A tyrosine on one of the target's helices sat among several side chains of this 86-residue minibinder, in a site that also included exposed strands. The target was a CopG family ribbon-helix-helix protein from Nocardiopsis.

Target sequence: MPPRSTGTEVTEISQKPGRSTGRRGGGPSTRVTVNLTARSAKALEEAVAATGDTQTDVINRALQVYAYLESAMAEGDRVYVENAESGERERLRFF

Starting binder: MSERIERVGEQLEGLLKESKDNPGIRKWVKELYAIFAIVSSIADDDDSDTDTFVDRALRMMEALIRAFRRLLKSGGTPRIYVRKKG

In silico complex, binder last:
Amino acid sequence: MPPRSTGTEVTEISQKPGRSTGRRGGGPSTRVTVNLTARSAKALEEAVAATGDTQTDVINRALQVYAYLESAMAEGDRVYVENAESGERERLRFF
Amino acid sequence: MSERIERVGEQLEGLLKESKDNPGIRKWVKELYAIFAIVSSIADDDDSDTDTFVDRALRMMEALIRAFRRLLKSGGTPRIYVRKKG
């Protein structure tokens, strides 16, 4: 836990089910309408079923994950996919 | 662009089938499908800013798919993290 601006900072991106089950009804601040292909709609349905979140929550989380990774790459940060058991890791390379 | 989107969709579909015994990868693949659904819908738009967004999103998904496929071969649970550059 370094308080200074030096050193290695690690932020883990994880997906946890059920975090937003107690959400209160403050409607969306922005409304977007899209058409999904059959393949995409099925995948979204499966993501909703697997997480127990609403469809809106799944979509918003997906956008936040994308925005976070994109921002990290734009700042020159390194993104890794690690095997949690072995510690072996691969750096993702975007251009 | 439609050929690239179709290819990524096929890769995700394959990875979903291959990951049925790896819950960690399977959850990530479903998240990528949600991003893919949004990207695919936006790609029908003829806006140049949209094209840039779609290209970057597809690059990210392609990189993650490659990494997850390799992780499947080793049977590991994925952990994704960001490390600040020096």

All structures and binding outcomes here were computed, and none was checked by experiment. Below, residues belong to the binder unless marked as the target's.

In round 1, introducing E10M+L64F was predicted to leave binding about the same. On helix 3, L64 had rested against target L92, and the larger F64 also reached target L69 and V81, while I80 lost its contact with target V81. The ring may simply have traded one packing arrangement for another. M10, on helix 1, found no steady partner. The starting design remained the running best.

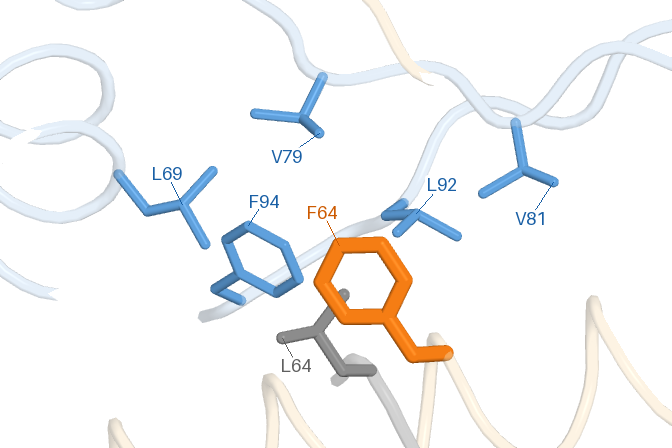
L64F with target L69, V81 and L92, showing the old side chain in gray, the new one in orange and target residues in blue. In every panel, a dashed line is a polar contact in that particular model; the text counts only contacts that most of the models share.

Carrying E6D+L16H in round 2, the binder was essentially unchanged in predicted binding. Both sites lay on helix 1. D6 turned a glancing contact with target R39 into a salt bridge, while H16 lost the leucine's light touch on target E46. The pair was not kept.

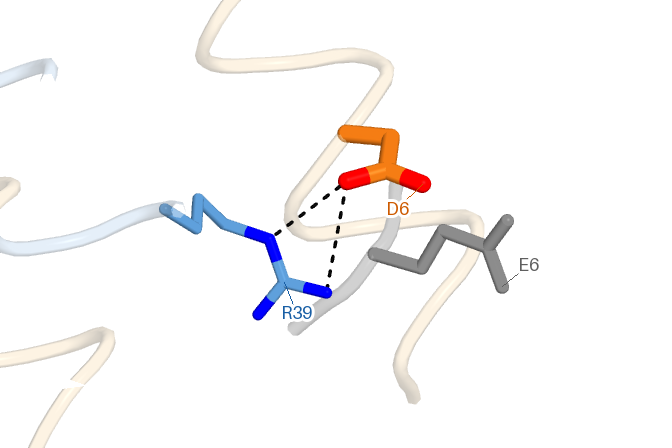
E6D beside target R39.

Following G9F+S40D in round 3, predicted binding was enhanced. G9 on helix 1 had only grazed target R39, whereas F9 lay against it. On helix 2, the serine's faint contact with target S40 gave way to an aspartate that hydrogen bonded to target T37 and S40 and formed a salt bridge with target R39. A carboxylate suits hydroxyls next to a positive charge, and an aromatic ring suits arginine's flat end, so either substitution could have helped. This became the running best.

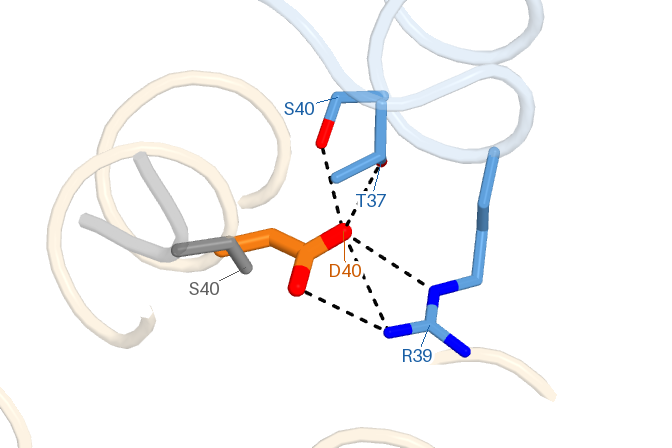
S40D with target T37, R39 and S40.

In round 4, introducing E31T+I80V raised predicted binding. On helix 2, E31 had formed a salt bridge with target R61; T31 instead hydrogen bonded to target Q15 and nestled against target A62 and V65. A small, partly nonpolar residue plausibly fitted that spot better. In the strand, V80 kept the backbone hydrogen bond to target I13 but gave up packing against target V81. Their separate effects were unresolved, and both were carried forward.

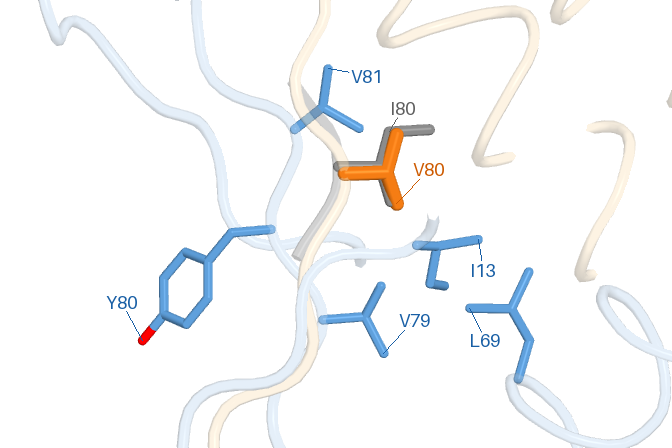
I80V near target I13 and V81.

Carrying E6R+I35L in round 5, the binder improved on the running best in predicted binding. E6 had by then formed a salt bridge with target R39, which R6 only brushed. On helix 2, L35 kept the isoleucine's contact with target Y66 but not with target A62. Those losses did not explain the gain. Elsewhere, K30 gained a salt bridge to target E46, A34 met target V58 and R56 met target Y66, so the helices may have settled more favorably. Both substitutions stayed.

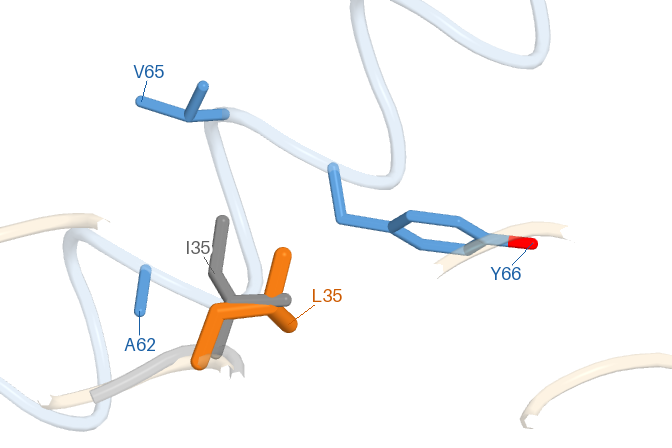
I35L with target A62, V65 and Y66.

Following S41N+F53R in round 6, predicted binding was sharply reduced. N41 on helix 2 added contacts with target N35 and L36. On helix 3, however, F53 had packed against target Y66, which R53 scarcely reached, and R56 lost that tyrosine too. Weaker packing around the ring was a plausible cause, although the asparagine could have contributed. Neither was kept.

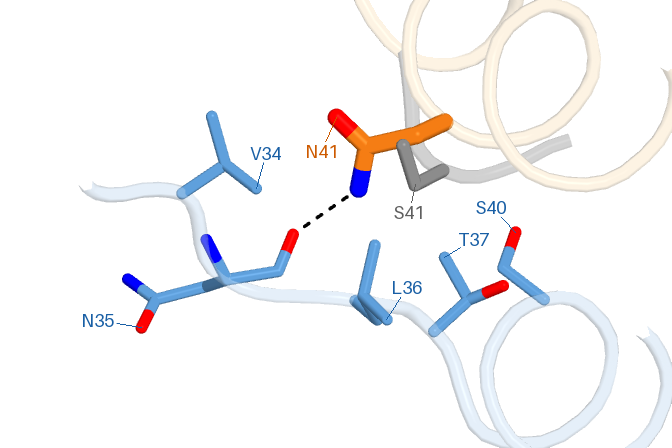
S41N with target N35, L36 and S40.

In round 7, introducing R59K+R70E on helix 3 left predicted binding about level. K59 retained the arginine's contact with target F94 but not target F95, and E70 lost a marginal contact with target E90. These contacts appeared dispensable, and the running best stood.

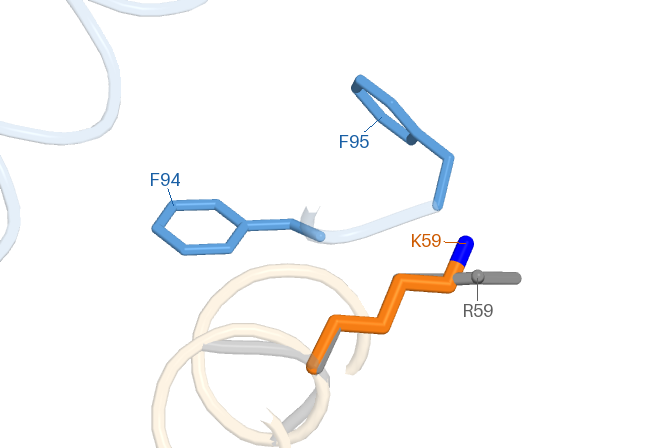
R59K beside target F94 and F95.

Carrying A34Q+R79H in round 8, the binder was severely impaired in predicted binding. In the strand, H79 preserved the backbone pairing with target E82 but lost the arginine's salt bridges to target E12 and E82, as expected of a mostly neutral side chain. On helix 2, Q34 reached beyond target V58 to target L44 and A47, putting a polar amide in nonpolar surroundings. Either could have been costly, and both were dropped.

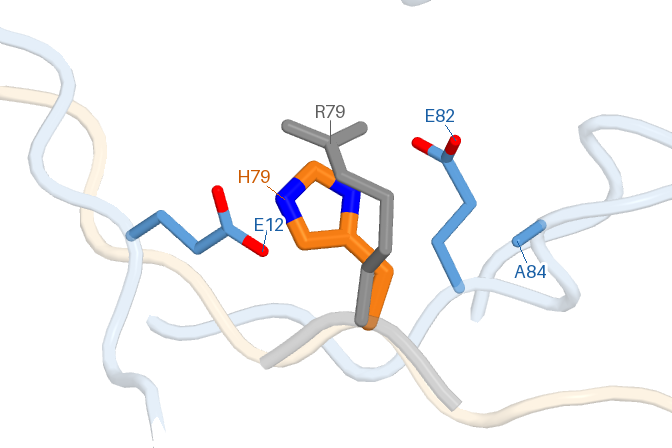
R79H with target E12, E82 and A84.

Following T31N+D40K in round 9, predicted binding fell steeply. K40 lost the aspartate's hydrogen bonds and salt bridge, and placed a positive charge next to target R39, probably causing repulsion. N31 lay against target R61 instead of hydrogen bonding to target Q15. F9 also came off target R39, and W28 off target I13 and Q15. The pair was discarded.

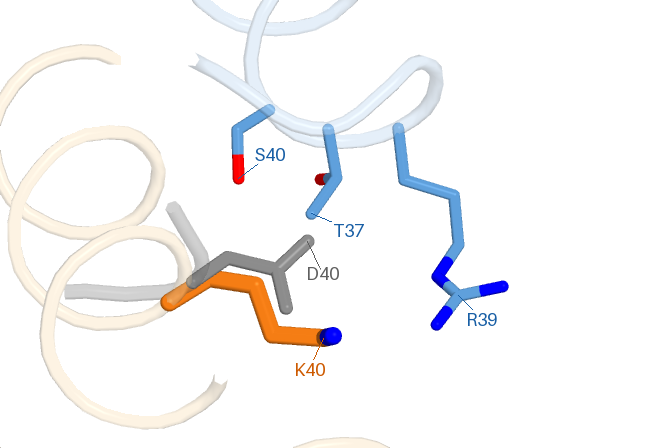
D40K with target T37, R39 and S40.

In round 10, introducing A34V+Y81R greatly lowered predicted binding. In the strand, R81 made salt bridges with target E12 and E82, but lost the tyrosine's packing against target Y80 and its hydrogen bond to target R89. V34 added contacts with target L44, I59 and A62. Both larger residues tried at position 34 touched more of the target in designs that fared worse, which hinted at crowding, though neither was tested alone. The running best held.

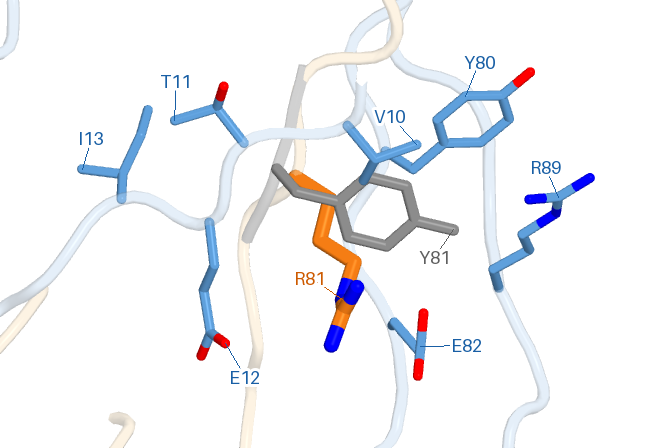
Y81R with target E12, Y80, E82 and R89.

Carrying Y33R+A57W in round 11, the binder was predicted to bind far more weakly. Y33 on helix 2 had covered target A43, E46 and A47, whereas R33 offered only a salt bridge to target E46. On helix 3, W57 stayed against target Y66 and added a hydrogen bond to target E70. The new polar contacts may not have repaid the lost ring or the tryptophan's bulk. Neither was retained.

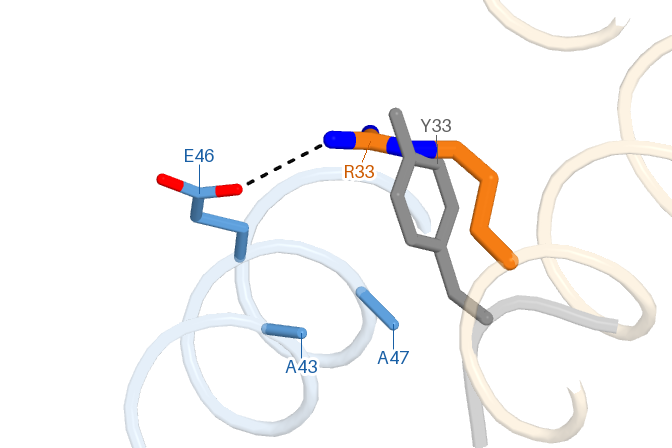
Y33R with target A43, E46 and A47.

Following S41M+V80N in round 12, modelled binding was greatly reduced. N80 lost the backbone hydrogen bond to target I13, pairing with target E82 and touching target V10 instead, which suggested a shifted strand. Asparagine generally favors strands less than valine does. M41 exchanged a backbone hydrogen bond to target S40 for packing against target V34, N35 and L36. Both were set aside.

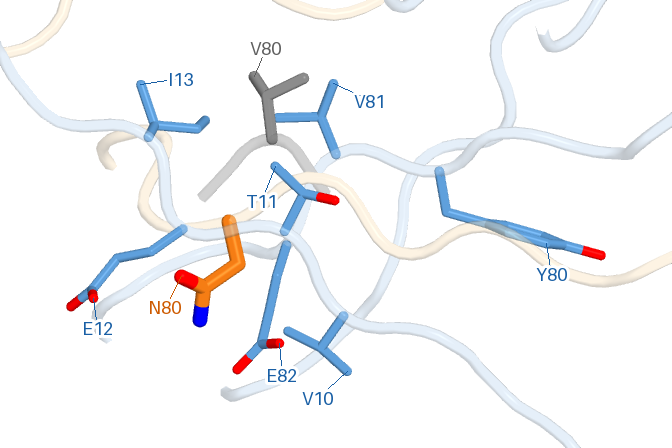
V80N with target V10, I13 and E82.

In round 13, introducing I5Y+K27E lowered predicted binding. On helix 2, E27 still touched target Q15 but brought a negative charge near target D53, a likely penalty. Y5 on helix 1 lost the isoleucine's slight contact with target R39. The running best was unchanged.

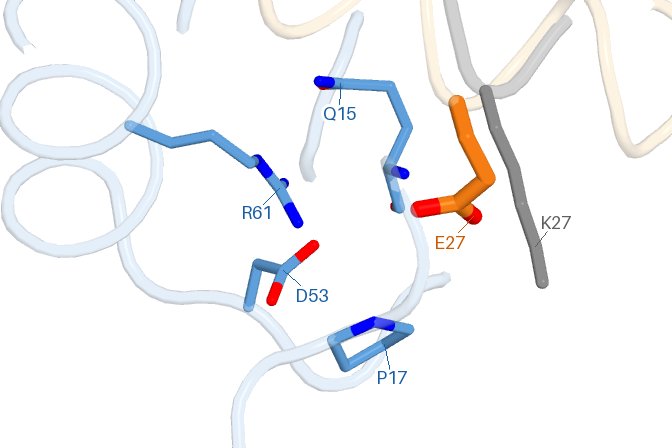
K27E with target Q15 and D53.

Carrying L35D+F68H in round 14, the binder was heavily impaired in predicted binding and could not be placed reliably on the target. L35 had leaned on target Y66, and F68 of helix 3 on target V81. Burying more polar groups there was presumably unfavorable, but no trustworthy new contacts were available to support that. The pair was dropped.

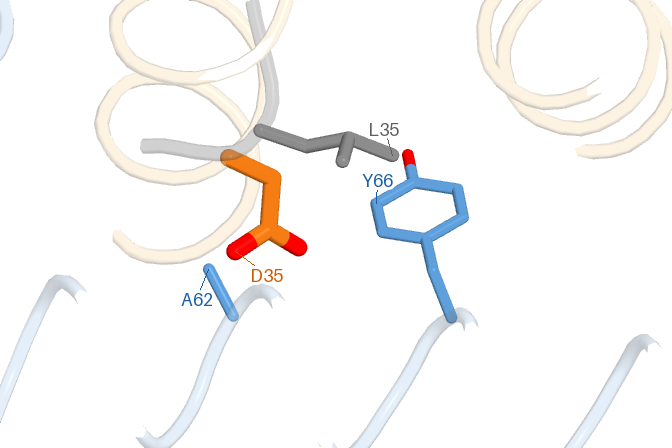
L35D with target A62 and Y66.

Following D40E+R83N in round 15, predicted binding was reduced. E40 kept the hydrogen bonds to target T37 and S40 but lost the salt bridge to target R39, suggesting that length mattered as well as charge. In the strand, N83 removed a positive charge near target R89 but also lost packing against target V10. Neither was carried forward.

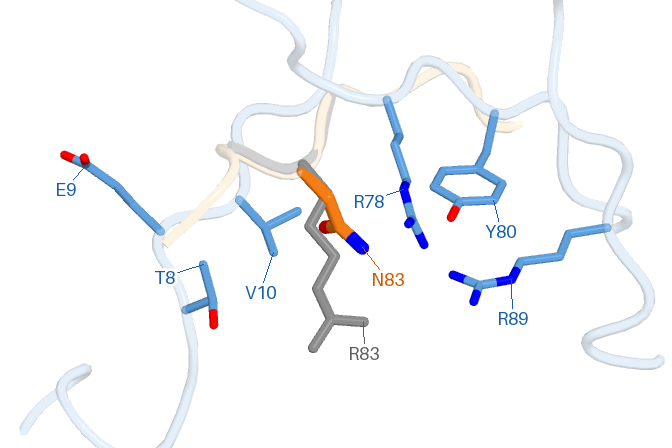
R83N with target V10, R78, Y80 and R89.

In round 16, introducing L35I+R56K weakened predicted binding. On helix 3, K56 kept the salt bridge to target E70 without the arginine's packing against target Y66 and E70. I35 regained target A62 while A34 lost target V58, undoing part of the round 5 rearrangement. Either substitution might have been responsible, and neither was kept.

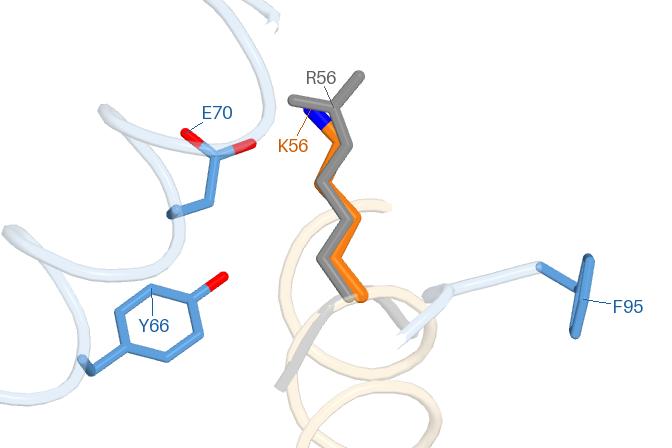
R56K with target Y66, E70 and F95.

The best design overall came from round 5. It carried E6R+G9F+E31T+I35L+S40D+I80V, had a confidently modelled interface and was predicted to bind far better than the start.

Final sequence: MSERIRRVFEQLEGLLKESKDNPGIRKWVKTLYALFAIVDSIADDDDSDTDTFVDRALRMMEALIRAFRRLLKSGGTPRVYVRKKG

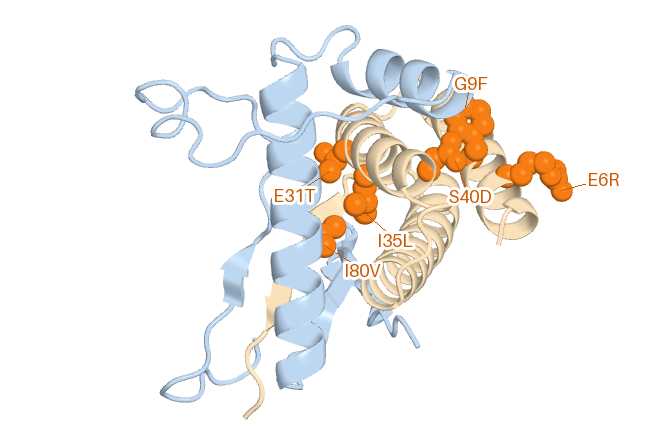
The final complex, with the target in pale blue, the binder in pale orange and side chains that differ from the start as orange spheres.

Because substitutions came in pairs, the preferences at single positions remained inferences. Around target Y66, the predictions favored L35, F53, a small A57 and R56, which supplied both packing and a salt bridge. At target R39 they favored aromatic F9 and short, acidic D40. Along helix 2 they favored compact T31, aromatic Y33 and small A34 and S41, plus K30, whose salt bridge to target E46 vanished in many poorer designs. In the strand they favored positive R79 between target E12 and E82, strand-forming V80, and Y81 against target Y80.

The predictions argued against like charges near target R39 or D53, polar replacements for nonpolar packing residues, and extra bulk at the small positions, even when it added contacts.